Client: The target is a DUF5615 domain-containing protein from Jiangella: MKFLLDENISHRLCPSLKAAGHDAVHVSEIGLASTDDSVIVARALADGSVVVSCDHDFVQLLYASGASMPSLLLTREVDTLTSTELAELICPRCRASSRNSWMPGPIATLTPDRVRVRPLPLRPITSGTTR

The starting binder is: SDVDDLEDELDDLLMDMQIYFVEIRRRFSKKAAKRQLRAFYRAAVRQLTRKARKKGSKKARRALRRNKRELARSYRKLMRKVRRMRNQ

The two are predicted to dock like this:
């Protein structure tokens, strides 16, 4: 898989993902550090990359645009993990996903204990879901 | 497991709160947006609490406390963005 790491993800995750057979680029390596999230999303779409971030602001952007791509990997509660440990959480799940041609690109939320996946495009929440 | 079900509930609520925030920014003035976001947050806390109480275990109560803190953190970040909206 190809990963595009947002500024809030350690660039040291890149070599760990590469060692596991993935492609990975940090926004600082391509001049996109401190750039609008929309530019990061557009780059990931062009490259066929999964955006990796701990910032839920990407959810707002993907929802507002009605996008089916790119996939988003959100990390939660991983601050105490080394980059090697974080890659070990990510990579088994990527291998399972890459064996299946799953479309459209999902949003995945990753914690130390589990992953949860939601399909894109994101749907509005409505009063119909309440009653 | 019980804890896994509560984590799923939190993930859904966090995601839904982001989506709702986009909708209320589009539709409401600053004052009305504050009310709408607060109402969503209160309902989300009740929903999370009900699910945890249904499980009843000590693990579920610990998970509830953690999950409420995370929901509150997300809510406060979004509320700060609402306060920066123009009054139109």
């Amino acid at each position: 898989m190809k990963f595009l790491l947002d500024e809030n993800i350690s660039h040291r995750l890149c070599p760990s993902l590469k060692a596991a057979g993935h492609d990975a680029v940090h926004v600082s390596e391509i001049g996109l550090a401190s750039t609008d999230d929309s530019v990061i999303v557009a780059r990931a779409l062009a490259d066929g990359s999964v955006v990796v971030s701990c910032d839920h602001d990407f959810v707002q952007l993907l929802y507002a645009s009605g996008a089916s791509m790119p996939s988003l990997l959100l990390t939660r509660e991983v601050d105490t993990l080394t980059s090697t440990e974080l890659a070990e959480l990510i990579c088994p799940r990527c291998r399972a996903s890459s064996r299946n041609s799953w479309m459209p690109g999902p949003i995945a939320t990753l914690t130390p204990d589990r992953v949860r996946v939601r399909p894109l495009p994101l749907r509005p929440i409505t009063s119909g879901t309440t009653r | 497991s019980d804890v896994d079900d509560l984590e799923d509930e939190l993930d859904d609520l966090l995601m839904d709160m982001q989506i709702y925030f986009v909708e209320i920014r589009r539709r409401f003035s600053k004052k009305a947006a504050k009310r709408q976001l607060r109402a969503f947050y209160r309902a989300a806390v009740r929903q999370l609490t009900r699910k945890a109480r249904k499980k009843g275990s000590k693990k579920a109560r610990r998970a509830l406390r953690r999950n409420k803190r995370e929901l509150a953190r997300s809510y406060r970040k979004l509320m700060r963005k609402v306060r920066r909206m123009r009054n139109q």

Consultant: Every structure and outcome here is predicted, and none rests on measured binding.

Client: In the binder's first helix, M15 rests against target V59, I107 and R118, and I19 against target Y63 and L122. Does M15K+I19F enhance binding?

Consultant: No, predicted binding is greatly diminished, and no reliable pose emerges. A partly buried charge or an oversized ring could be responsible.

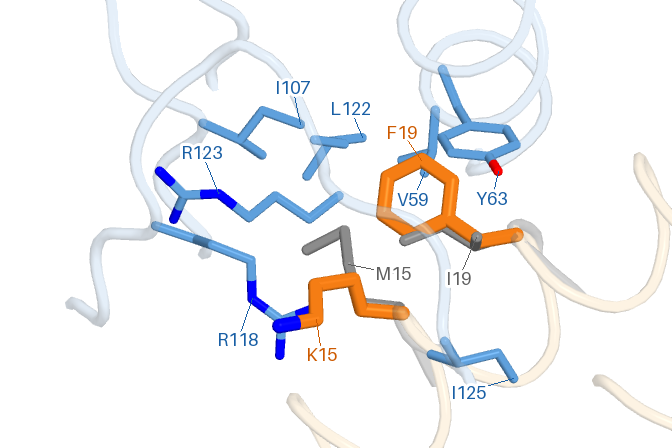
M15K+I19F is overlaid on the earlier pose, with old side chains gray, new ones orange and target residues, including V59, Y63 and R118, blue. Each close-up shows one of several predicted models, with close polar atoms joined by dashes; a bond that most other predictions lack is treated as absent in the text.

Client: Binder D11 forms a salt bridge with target R76 and touches target T109 and R116, while K58, in the third helix, has no steady contact. Is binding preserved with D11N+K58A?

Consultant: Preserved and improved in the prediction, so this becomes the baseline. N11 keeps the packing and hydrogen-bonds to target R76, while binder D12 loses its bridge to target R118. These contacts don't explain the gain.

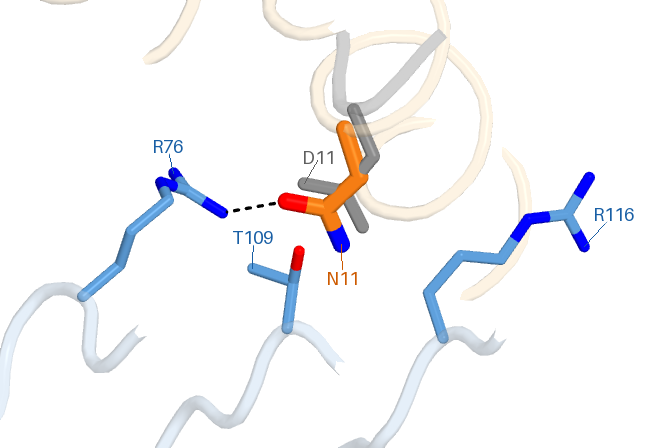
D11N is shown with target R76, T109 and R116.

Client: Binder D12 pairs with target R116, and I19 nestles among target Y63, L122, P124 and I125. Is the binder worse after D12Q+I19M?

Consultant: Yes, it is predicted to bind worse than the baseline. Q12 loses the bridge and only grazes target R118, while M19 keeps just target Y63 and L122. Lost attraction and a looser fit may both contribute.

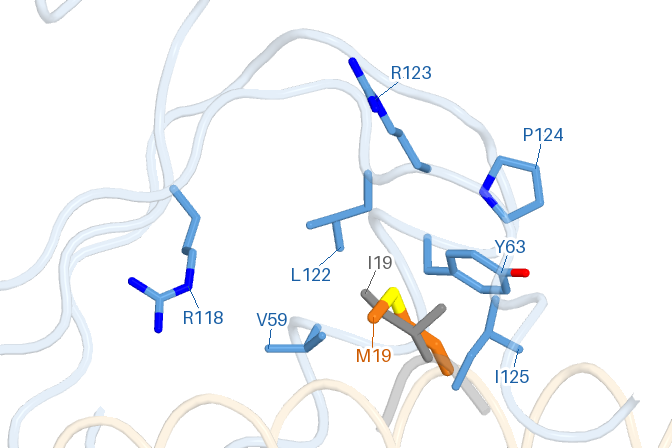
I19M is shown with target Y63, L122, P124 and I125.

Client: Binder D8 bridges to target R114 and R116, and I19 sits in that largely hydrophobic patch. Is D8L+I19D worse at binding than the baseline?

Consultant: Yes, it is computed to be far worse, with no dependable pose. Removing an acid from the arginines and putting one among nonpolar groups could each be costly.

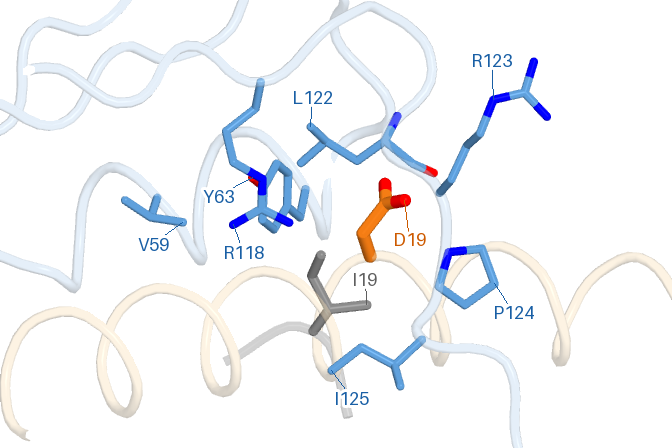
I19D is shown with target Y63, L122 and I125.

Client: Binder Q18 touches target H56 and V59 and hydrogen-bonds to target Q60; binder E23 hydrogen-bonds to target Y63. Does Q18R+E23N cost us anything?

Consultant: No cost; predicted binding holds, and the baseline stays. R18 bonds to the backbone of target H56 and pairs with target D57, while N23 retains the tyrosine contact. Binder N11 loses its contacts with target R76 and R116, perhaps offsetting those additions.

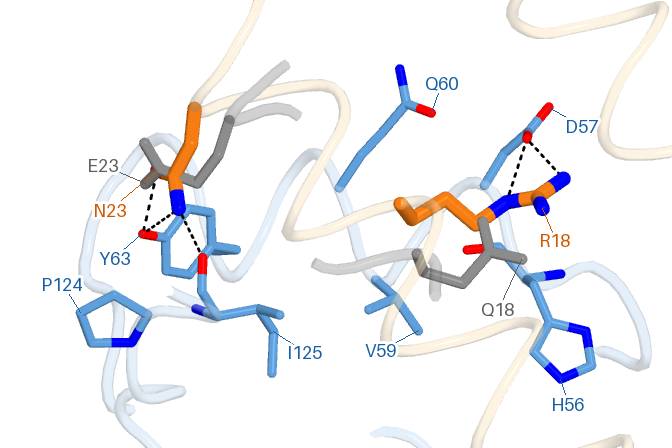
Q18R+E23N is shown with target H56, D57, Q60 and Y63.

Client: Binder E23 has that bond to target Y63, and F40, in the second helix, touches target G128. Is E23F+F40T an improvement?

Consultant: No, it's a large predicted step backward, leaving no trustworthy pose. Phenylalanine cannot supply the hydrogen bond, and shrinking F40 may disturb packing between the binder's helices.

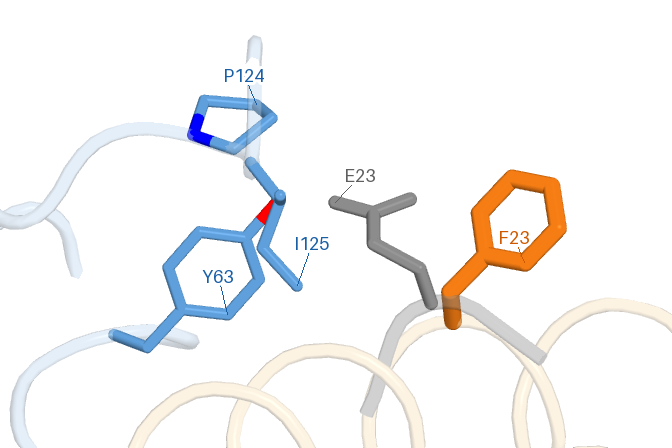
E23F is shown with target Y63, P124 and I125.

Client: Binder E7 hydrogen-bonds to target T111 and leans on target R114. K81, in the third helix, pairs with target D57. Is binding enhanced by E7Q+K81H?

Consultant: No, modelled binding is diminished. Q7 shifts to target E77, and H81 makes no lasting contact. Histidine is shorter than lysine and mostly neutral, so the lost salt bridge is a plausible contributor.

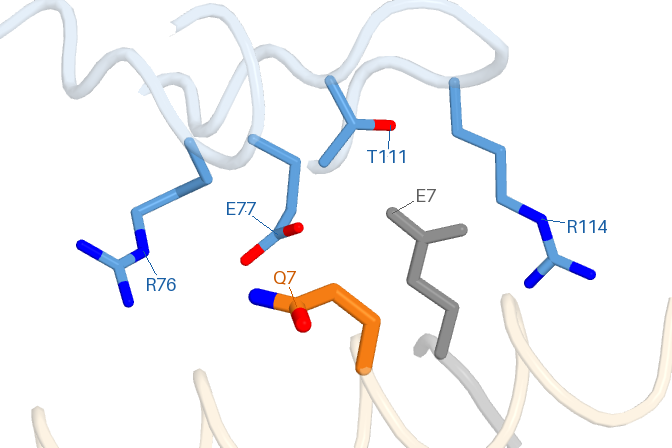
E7Q is shown with target R76, E77, T111 and R114.

Client: In the first helix, L10 only brushes target R76, while L14 lies against it. Is binding preserved with L10F+L14M?

Consultant: Preserved and improved, by prediction, giving a new baseline. F10 now covers target R76, M14 reaches target H56, and binder N67 gains a hydrogen bond to that arginine. An aromatic face suits arginine's flat charged group, which may free the flexible methionine to settle elsewhere.

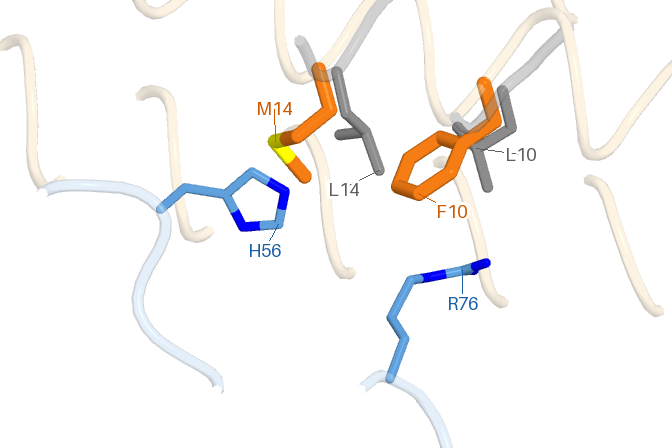
L10F+L14M is shown with target H56 and R76.

Client: Binder N11 now touches target T109 and R116, and M15 touches target I107 and R118. Is the binder worse after N11D+M15I?

Consultant: No, it is expected to bind better, and both mutations join the baseline. D11 keeps the packing and bridges to target R76 and R114, while I15 meets target V59 and R118. Charge pairing and compact packing may help, but the reverse mutation at 11 also appears in an improved design, so aspartate alone can't take the credit.

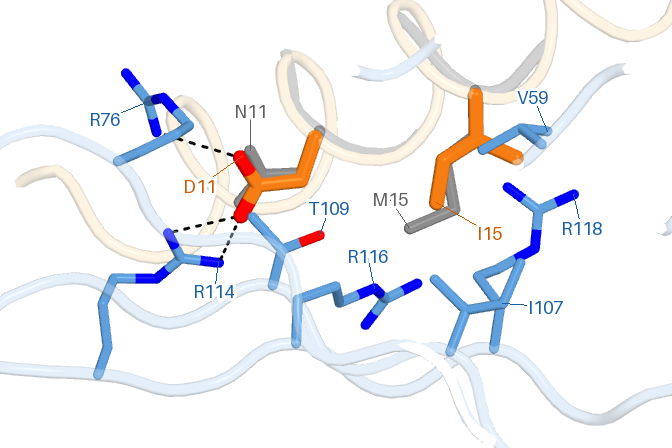
N11D+M15I is shown with target V59, R76, R114 and R118.

Client: Q47, in the second helix, has no stable contact, and N67, in the third, hydrogen-bonds to target R76. Is Q47R+N67L worse at binding than the baseline?

Consultant: No, it is predicted to be equivalent, and isn't carried forward. R47 finds no steady partner and L67 only skims target R76 and E77, so that hydrogen bond seems dispensable.

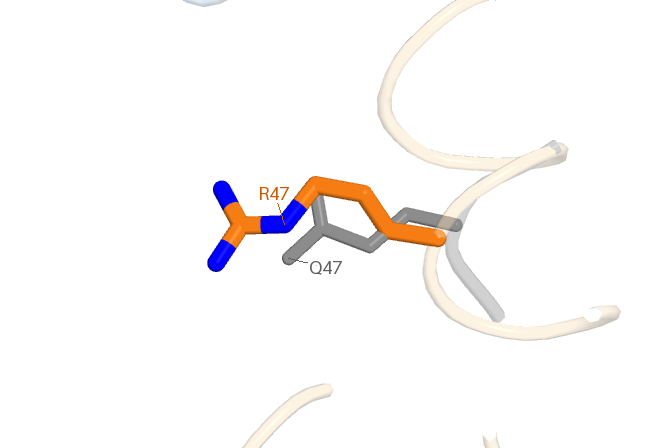
Q47R is shown with no target residue near enough to draw.

Client: E70, in the third helix, forms a salt bridge with target R76, and binder Q47 remains unengaged. Does Q47R+E70Q cost us anything?

Consultant: No, computed binding holds, and the baseline stands. R47 again has no steady partner, and Q70 scarcely reaches target R76 and E77. Other binder acids around that arginine may make the bridge redundant.

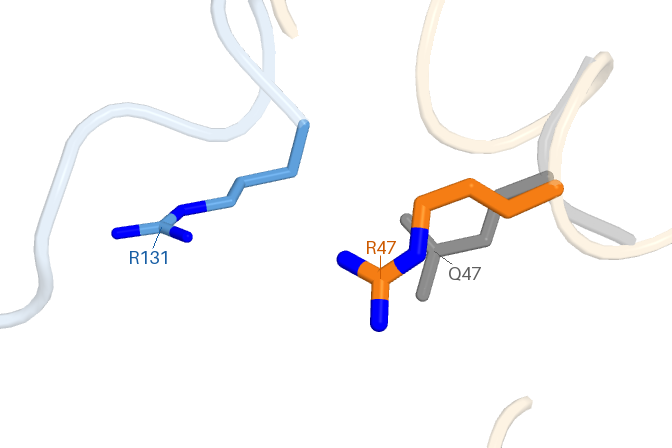
Q47R is shown with target R131.

Client: Y20, in the first helix, rests on target I125 and S127, and binder E70 pairs with target R76. Is Y20F+E70R an improvement?

Consultant: No, it's on par in the prediction, so neither mutation is kept. F20 retains target I125. R70 lies near the positive target R76 but pairs with target E77, so repulsion and attraction may balance.

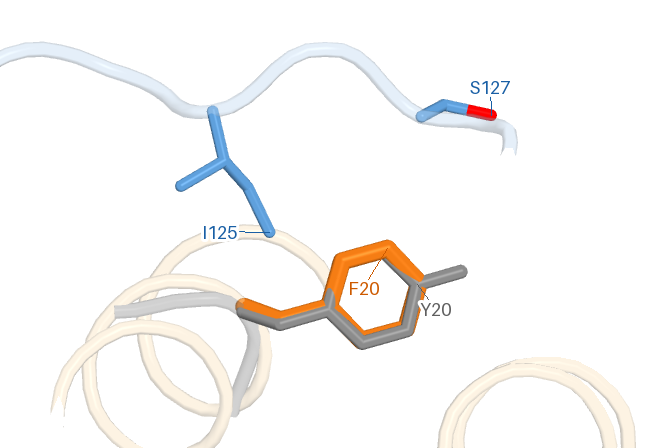
Y20F is shown with target I125 and S127.

Client: Binder E7 now bridges to target R76, and I19 sits against target Y63, L122 and I125. Does E7V+I19Q enhance binding?

Consultant: No, predicted binding is sharply diminished. V7 makes only glancing contact, and binder D11 loses both its salt bridges. Q19 keeps its neighbours and hydrogen-bonds to the backbone of target R123, but that probably cannot repay burying a polar group and weakening the charge network.

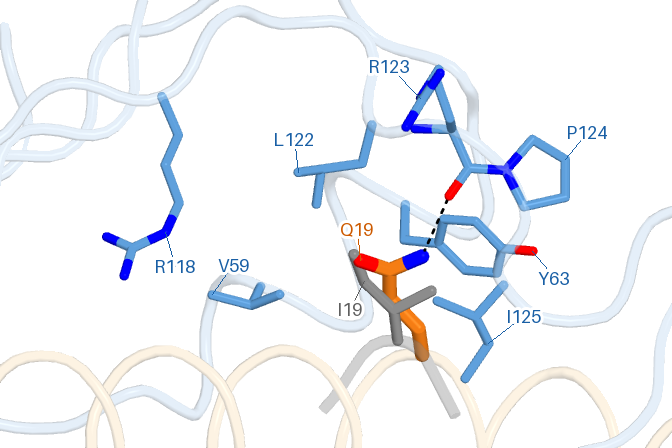
I19Q is shown with target Y63, L122, R123 and I125.

Client: Binder D8 still pairs with target R114 and R116, and I19 occupies the same patch. Is binding preserved with D8Q+I19E?

Consultant: No, it's greatly reduced in the model. Q8 touches target R116 but loses both bridges. E19 keeps target Y63 and pairs with target R118, while binder residues 16, 19, 20 and 40 all lose target I125. The new bridge seems a poor exchange for these losses.

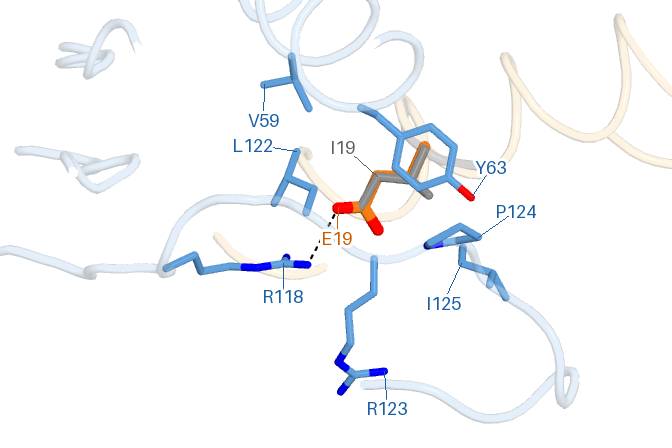
I19E is shown with target Y63, R118, L122 and I125.

Client: Binder Q18 contacts target H56, V59 and Q60, and Y20 contacts target I125 and S127. Is the binder worse after Q18N+Y20A?

Consultant: No, it is predicted to bind about the same, leaving the baseline unchanged. N18 keeps the contacts, including the hydrogen bond to target Q60. A20 hardly reaches target I125, suggesting the ring contributes little.

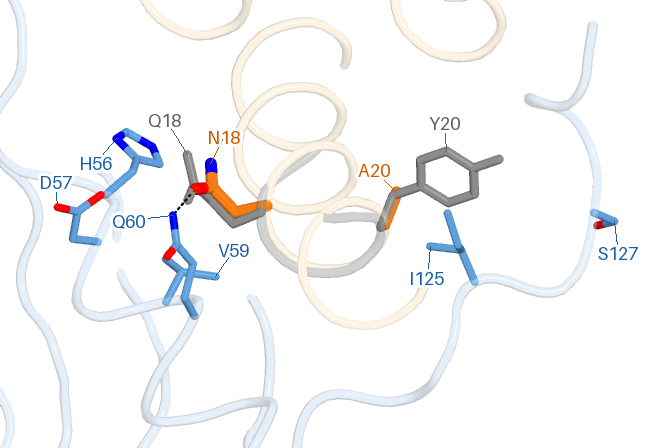
Q18N+Y20A is shown with target H56, V59, Q60 and I125.

Client: Binder F10 covers target R76. R66, in the third helix, lies near that arginine and pairs with target E77. Is F10M+R66K worse at binding than the baseline?

Consultant: No, it is computed to be equivalent, and isn't adopted. K66 preserves the charge and the bridge. M10 only grazes target R76, so the ring at 10 appears not to be essential.

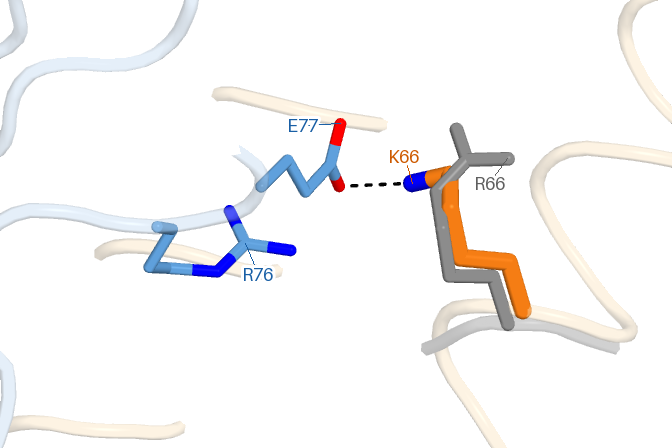
R66K is shown with target R76 and E77.

Client: Which design is best overall?

Consultant: The one carrying L10F+L14M+M15I+K58A, with D11 restored. It has a confidently modelled interface and is predicted to bind far better than the start: SDVDDLEDEFDDLMIDMQIYFVEIRRRFSKKAAKRQLRAFYRAAVRQLTRKARKKGSAKARRALRRNKRELARSYRKLMRKVRRMRNQ

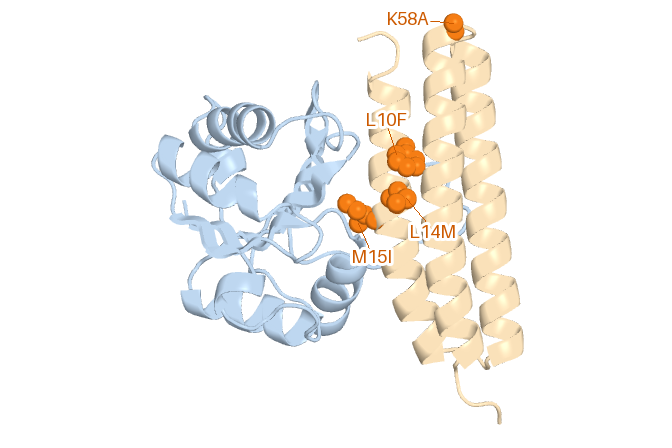
The final complex is shown with the target pale blue, the binder pale orange and side chains that differ from the start as orange spheres.

Client: What does this target want from a binder?

Consultant: The predictions favor a first helix with an acidic stretch followed by hydrophobic packing. Binder D8, D11 and D12, supported by E7 and D16, face target R76, R114, R116 and R118, though asparagine also works at 11. Binder I19 fits against target Y63, L122 and I125. Every design replacing it fares worse, although each carries a second mutation.

They also favor nonpolar side chains at binder positions 10, 14 and 15, hydrogen-bonding ones at 18 and 23 for target Q60 and Y63, and probably lysine at 81 for target D57. Binder positions 20, 47, 67 and 70 tolerate the changes tried.

As far as paired mutations can show, the predictions argue against a polar, charged or aromatic residue at 19, lysine at 15, phenylalanine at 23 together with threonine at 40, and stripping the acids from 7, 8 or 12.